The target is the molybdopterin synthase catalytic subunit.

Target sequence: MEVLIKIKDTITVQEALDFIHTPECGGEVIFAGTVRNHTKQQPVTKLFYECYEEMALLEMHKIAQQVQEKWDVKKLAMLHAIGDKYPGELAVVIAVSSAHRGIAFDACEYTIDTLKETVPIWKKEFFDVEI

Starting minibinder sequence: RIKRRILNMELTLYKGDKKLSISLEVSFDYESDASKEKVDEIEKKMVEEFDKEMEEFLKKFNQ

The predicted pose of the binder on its target:
């Protein structure tokens, strides 16, 4: 299994797609997580993604190893944004290619769910109110 | 004349049967006519201390 793991300021779906695209695979699944315009009914004006980078990269590589053990995935990409993000901007891309779509869906869902549970990437939400 | 800047952060991590849950909200009040540079400096210092504490918690959780 070939793996692309990156944490950087700007990520794109195209970068992940270009990595996973291969003629030996007929199943490609992409999950794109974006910044929403609200959290807990409060309008959010800005988000800032931060991480403990060494641990985050180690945990993301562990996820890739778990995917390889569970499924015959050919390529896996995990891209996560850091820094200032605004509503509608891309926060995370998970991309998976396999021979057939069933494996790609299962591995993609496992990857994003596990990333959210184990990888130390967090968001800081900022608001100003008048009092 | 008074505004409040609020910072929220939530993080939940699982490692085996261990769970780390962090939920923080900090705020400070400022005059609406205060310079943007001064308000942003206060925020930056708060964020720096916040991040320092987060790293310490994550180190302990990863042990």
């Amino acid at each position: 299994m070939e793996v692309l793991i990156k944490i950087k300021d700007t990520i794109t779906v195209q970068e992940a797609l270009d990595f996973i695209h291969t003629p030996e695979c007929g199943g490609e699944v992409i999950f794109a997580g974006t910044v929403r315009n609200h959290t807990k009914q409060q309008p959010v004006t800005k988000l800032f993604y931060e991480c403990y980078e060494e641990m985050a990269l180690l945990e993301m590589h562990k996820i890739a190893q778990q995917v390889q053990e569970k499924w015959d995935v050919k390529k896996l990409a995990m891209l996560h944004a850091i820094g200032d993000k605004y509503p509608g901007e891309l926060a995370v891309v998970i991309a998976v290619s396999s021979a057939h779509r069933g494996i790609a869906f299962d591995a993609c869902e496992y990857t994003i769910d596990t990333l959210k549970e184990t990888v130390p990437i967090w968001k800081k939400e900022f608001f100003d109110v008048e009092i | 004349r008074i505004k409040r800047r609020i910072l929220n952060m939530e993080l939940t991590l699982y490692k085996g049967d261990k769970k780390l849950s962090i939920s923080l909200e900090v705020s400070f009040d400022y005059e609406s006519d205060a310079s943007k540079e001064k308000v942003d400096e206060i925020e930056k210092k708060m964020v720096e201390e916040f991040d320092k504490e987060m790293e310490e918690f994550l180190k302990k959780f990863n042990q």

All structures and effects described here are computed predictions, plausible but not verified by measurement.

The first mutant changed the binder from N to Y at positions 8 and 62, and predicted affinity was much higher. On the binder's first strand, Y8 kept the backbone hydrogen bond to target E125 and traded packing on F127 for packing and a hydrogen bond with K40. In the helix, N62 had touched only target M55, whereas the larger Y62 also reached Y52, E59 and P120 and hydrogen-bonded to the T118 backbone. Neither change could be credited alone, and this mutant became the incumbent.

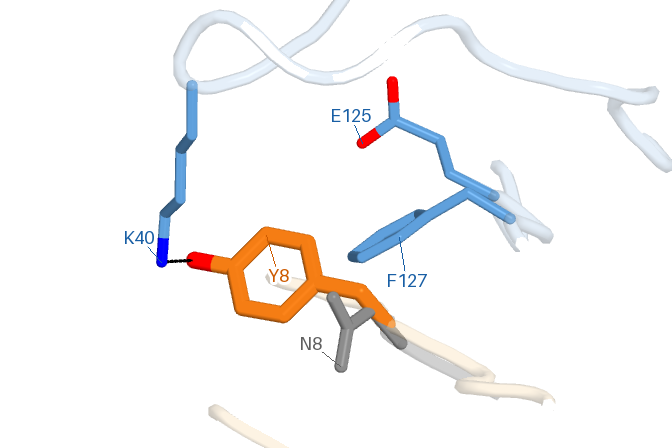
N to Y at position 8, with the old side chain gray, the new one orange, and target K40, E125 and F127 blue. Each close-up shows one of several predicted models, with close polar atoms joined by dashes; the discussion ignores those that don't recur across predictions.

With L to V at position 7, the modelled interaction got stronger. Both side chains lay against target K124 and F126, and some helix contacts were lost, so the contacts did not explain the gain. Valine's preference for strands may have helped. The change was kept.

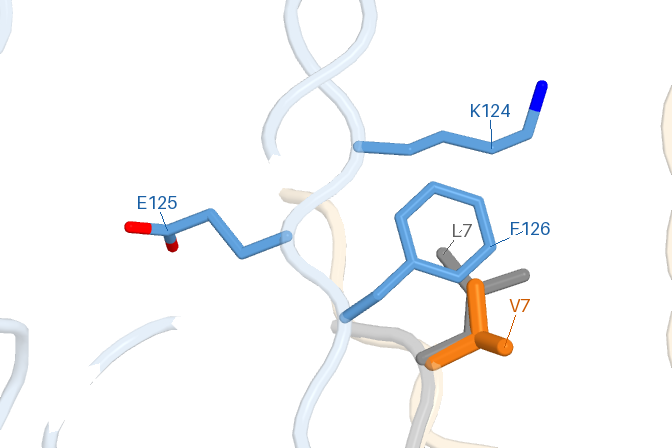
L to V at position 7, beside target K124, E125 and F126.

Combining R to H at position 1 with I to V at position 2 left predicted affinity about the same. The binder's first residue lost its salt bridge to target E130, but binder K3 formed one, perhaps compensating. V2 held target I131 as isoleucine had. The incumbent stayed.

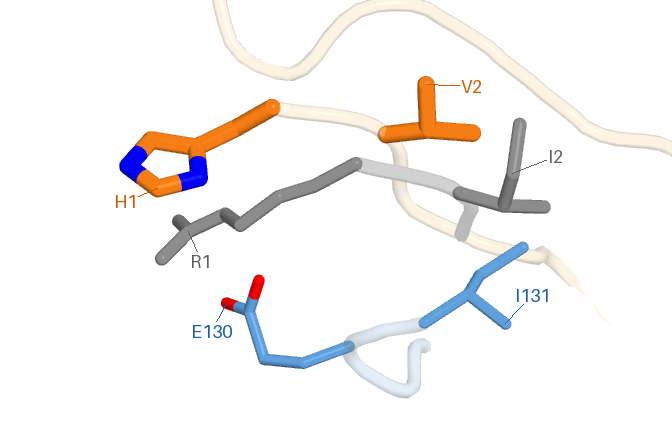
R to H at position 1 and I to V at position 2, near target E130 and I131.

A mutant with L to G at position 58 was predicted to bind much worse and was set aside. Leucine had rested against target Y52 and W122, while glycine offered only a backbone hydrogen bond to Y52. Removing the side chain probably left these rings poorly covered, and glycine also tends to destabilize helices.

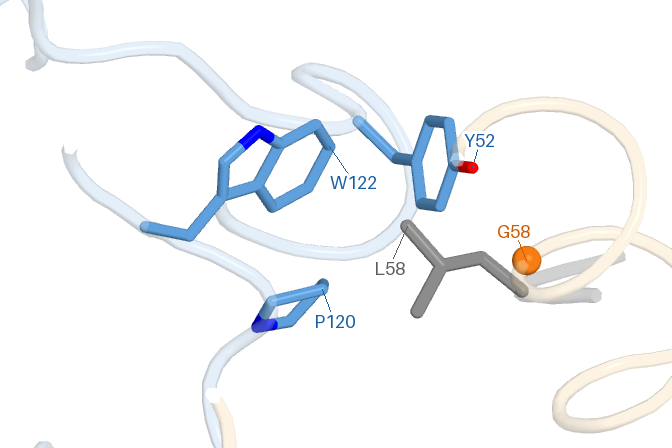
L to G at position 58, with target Y52, P120 and W122.

Next came R to L at position 5 and Y to S at position 8, and predicted affinity was higher. L5 gave up a salt bridge to target D128 and only grazed F127 and D128, while S8 preserved the backbone bond to target E125. Binder V47 and F50 settled onto target F126 and K124, respectively, which may have outweighed the lost bridge. Both changes entered the incumbent.

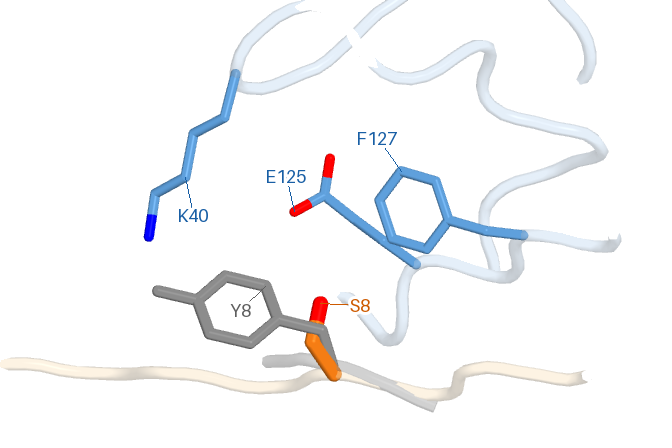
Y to S at position 8, with target K40, E125 and F127.

The modelled interaction got weaker with S to Q at position 8 and Y to R at position 62. Q8 added a hydrogen bond to target E125 and contact with F127. R62 hydrogen-bonded to target Y52 but no longer covered M55 or P120, a loss that plausibly exceeded the gains on the strand. Neither change was kept.

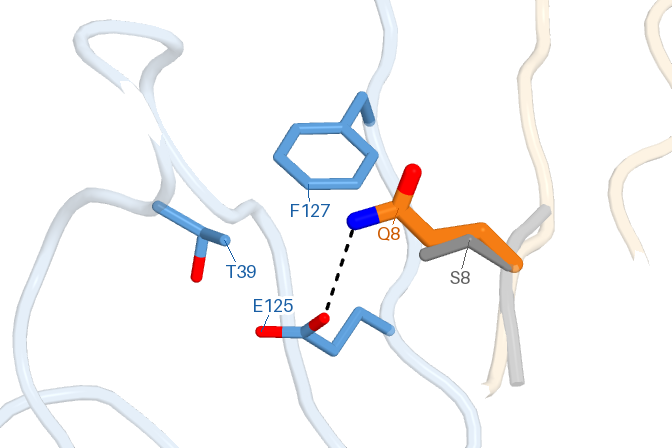
S to Q at position 8, near target T39, E125 and F127.

Changing Y to W at position 30 and E to V at position 43 made predicted affinity much lower. From the binder's second strand, Y30 had touched and hydrogen-bonded to target D128, and from the helix, E43 had leaned on target F126. Neither replacement found a lasting partner, so either could have been responsible. The incumbent stood.

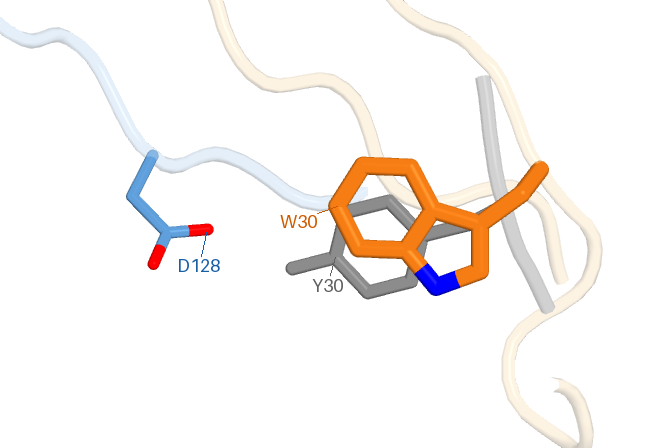
Y to W at position 30, beside target D128.

The mutant carrying D to L at position 29 and Y to I at position 62 was predicted to bind much worse and was dropped. On the second strand, L29 made fuller contact with target I131, but I62 retained only target Y52, losing M55 and P120. As with arginine, this suggested that tyrosine's broad ring suited the patch better.

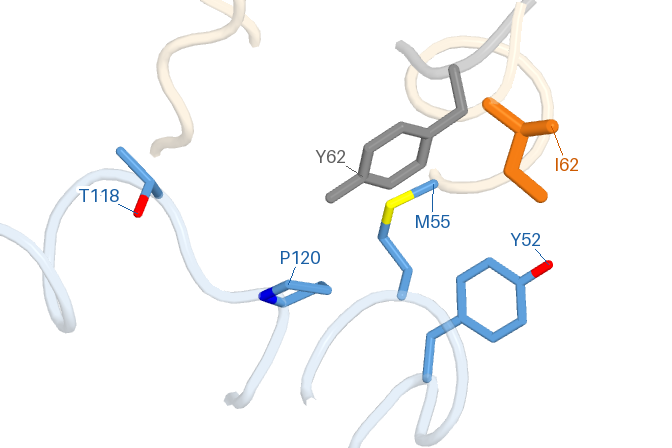
Y to I at position 62, with target Y52, M55, T118 and P120.

After L to V at position 5 and L to I at position 58, the modelled interaction got much weaker. V5 remained at the fringe of the interface and I58 still met target Y52 and W122, so the contacts gave no clear reason. Isoleucine branches close to the backbone and may have fitted the helix less well. Both changes were discarded.

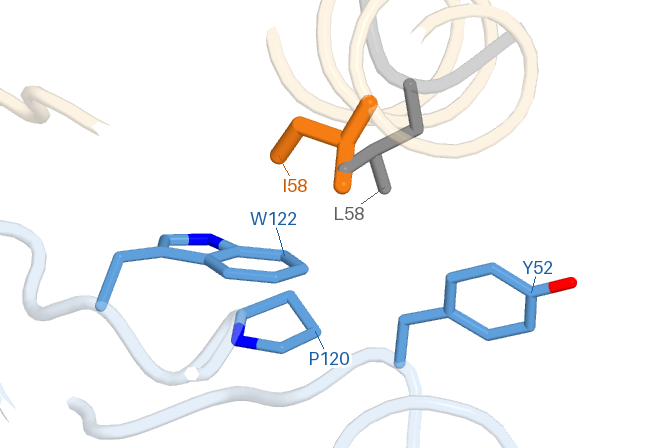
L to I at position 58, near target Y52, P120 and W122.

Predicted affinity was much lower with T to N at position 12 alone. Both residues merely brushed target K116 and E117, leaving the result unexplained by contacts. Threonine favors strands more than asparagine does and may have supported the shape of the binder's first strand. It stayed.

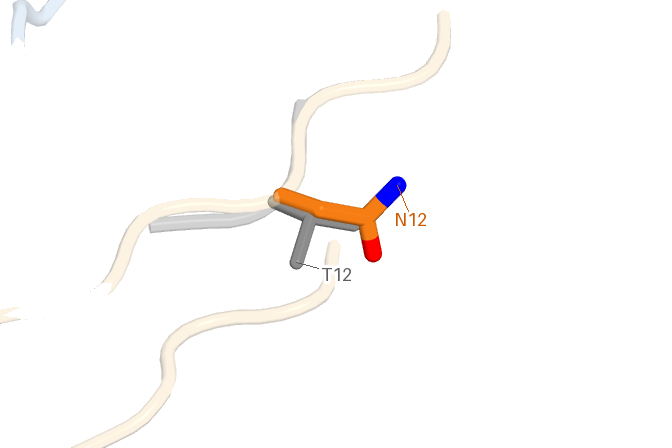
T to N at position 12, with no target residue close enough to be drawn.

Pairing I to K at position 6 with L to Y at position 58 made the modelled interaction much weaker. K6 kept the backbone bond and packing with target F127 and added a hydrogen bond to Q42. Y58, however, lost target W122, and binder Y62 came off target Y52, possibly crowded by the new ring. The incumbent was retained.

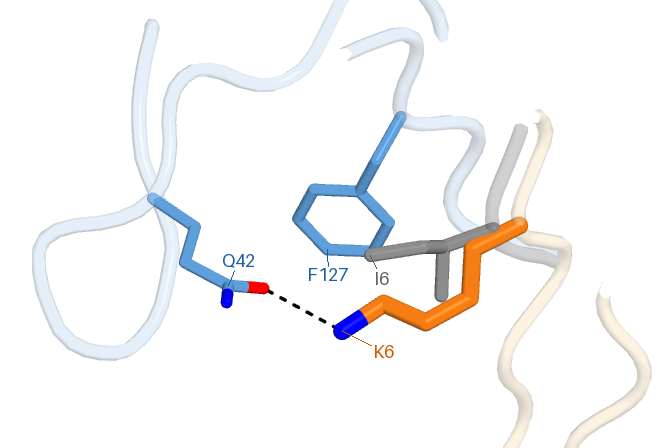
I to K at position 6, beside target Q42 and F127.

With M to L at position 9 and Y to F at position 30, the design was predicted to bind much worse. L9 still touched target W122 but lost methionine's contact with K124. F30, lacking the hydroxyl, lost both the hydrogen bond and the packing with target D128. Either loss could have mattered, and neither change was carried forward.

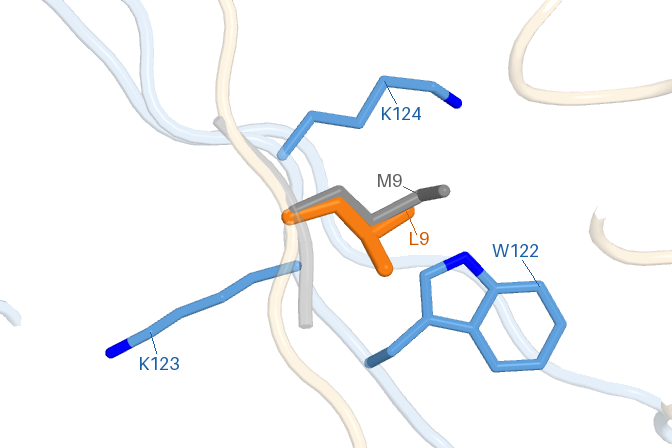
M to L at position 9, with target W122, K123 and K124.

Reverting L to R at position 5 gave lower predicted affinity. The salt bridge to target D128 returned, but binder R1 lost its bridge to target E130, and binder V47 and F50 left target F126 and K124. This single change showed that the model preferred leucine here, perhaps through these indirect effects, and L5 remained.

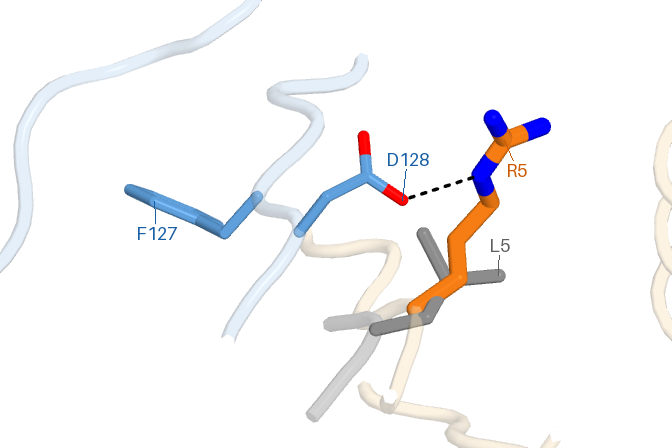
L to R at position 5, near target F127 and D128.

The modelled interaction got much weaker with S to E at position 8 and Y to N at position 14. Both backbone bonds survived, but E8 put a negative charge beside target E125, and N14 lost tyrosine's packing on target E117. Repulsion and reduced packing were both plausible causes. The pair was rejected.

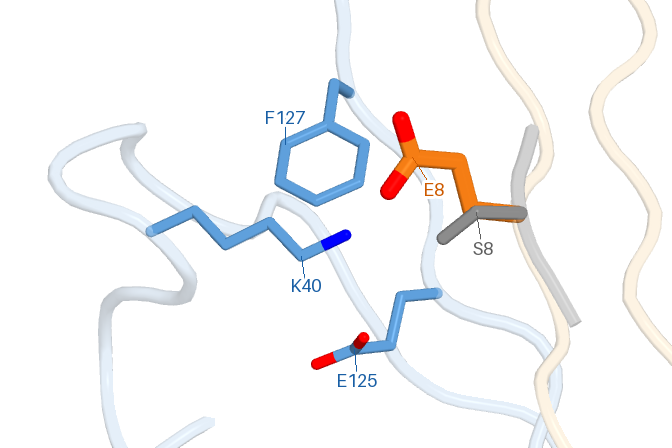
S to E at position 8, with target K40, E125 and F127.

For L to K at position 13 with Y to F at position 14, predicted affinity was much lower. F14 preserved the contacts with target E117. K13 exchanged leucine's packing on target T118 and P120 for contact with V119 and hydrogen bonds to the backbone of K116, V119 and I121. These may not have repaid the cost of taking a charge out of water, and binder L58 and Y62 also lost target Y52. The incumbent held.

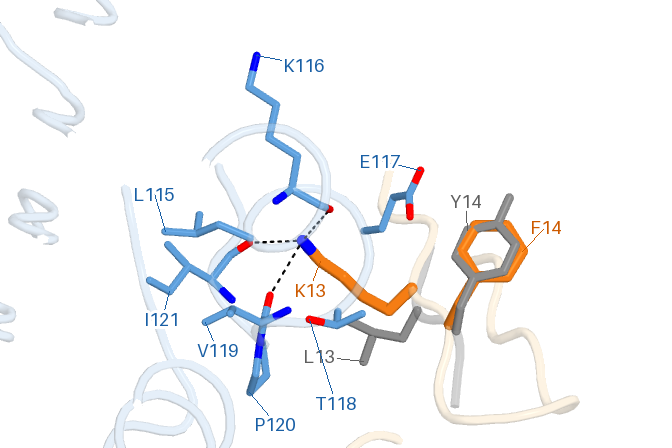
L to K at position 13 and Y to F at position 14, along target L115 through I121.

A mutant with R to N at position 4 and L to M at position 5 was predicted to bind worse and was not adopted. N4 kept the backbone bond to target V129 and the packing on I131, while M5 hardly engaged the target, just like leucine. The contacts did not account for the decline.

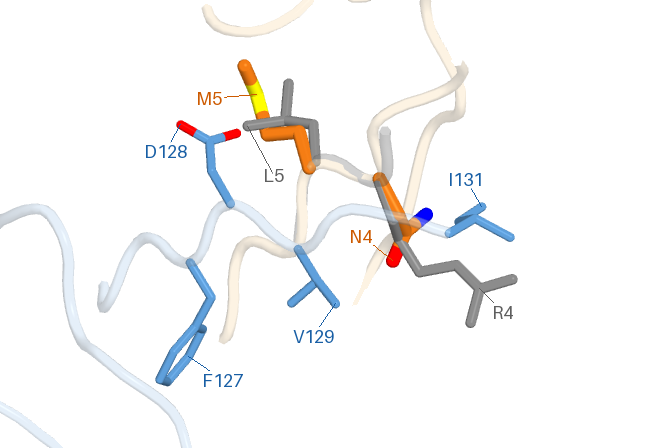
R to N at position 4 and L to M at position 5, near target F127, D128, V129 and I131.

The best design overall was predicted to bind much better than the start. It carried R to L at position 5, L to V at position 7, N to S at position 8 and N to Y at position 62.

Final sequence: RIKRLIVSMELTLYKGDKKLSISLEVSFDYESDASKEKVDEIEKKMVEEFDKEMEEFLKKFYQ

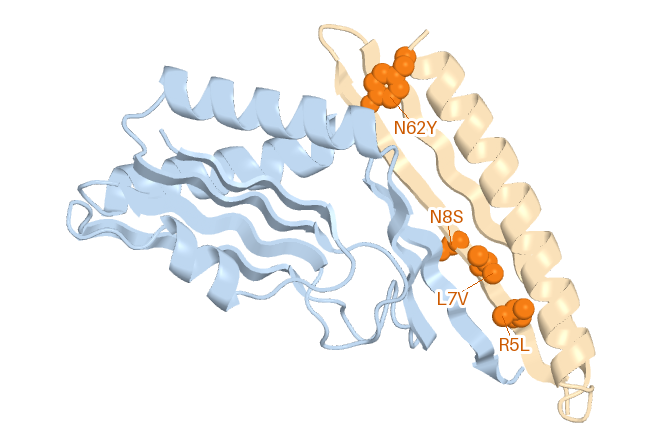
The final complex, with the target pale blue, the binder pale orange and side chains that differ from the start as orange spheres.

The predictions favored a binder whose first strand paired with the target backbone, joining binder positions 2, 4, 6, 8 and 14 to target I131, V129, F127, E125 and E117. Along that strand they preferred the strand-forming V7 and T12, and leucine over salt-bridging arginine at position 5. Nonpolar binder residues M9, L11, M54 and L58 surrounded target W122, with L58 also reaching target Y52. With less certainty, because changes came in pairs, they favored tyrosine at binder position 62 across target Y52, M55 and P120, leucine at 13 against target T118 and P120, and a tyrosine hydroxyl at 30 for target D128.

The predictions argued against shrinking or reshaping binder L58, placing an acid at position 8 or a lysine at 13, and putting asparagine at strand positions 4, 12 or 14. Extra hydrogen bonds or salt bridges were no guarantee of higher predicted affinity when nonpolar packing was lost in exchange.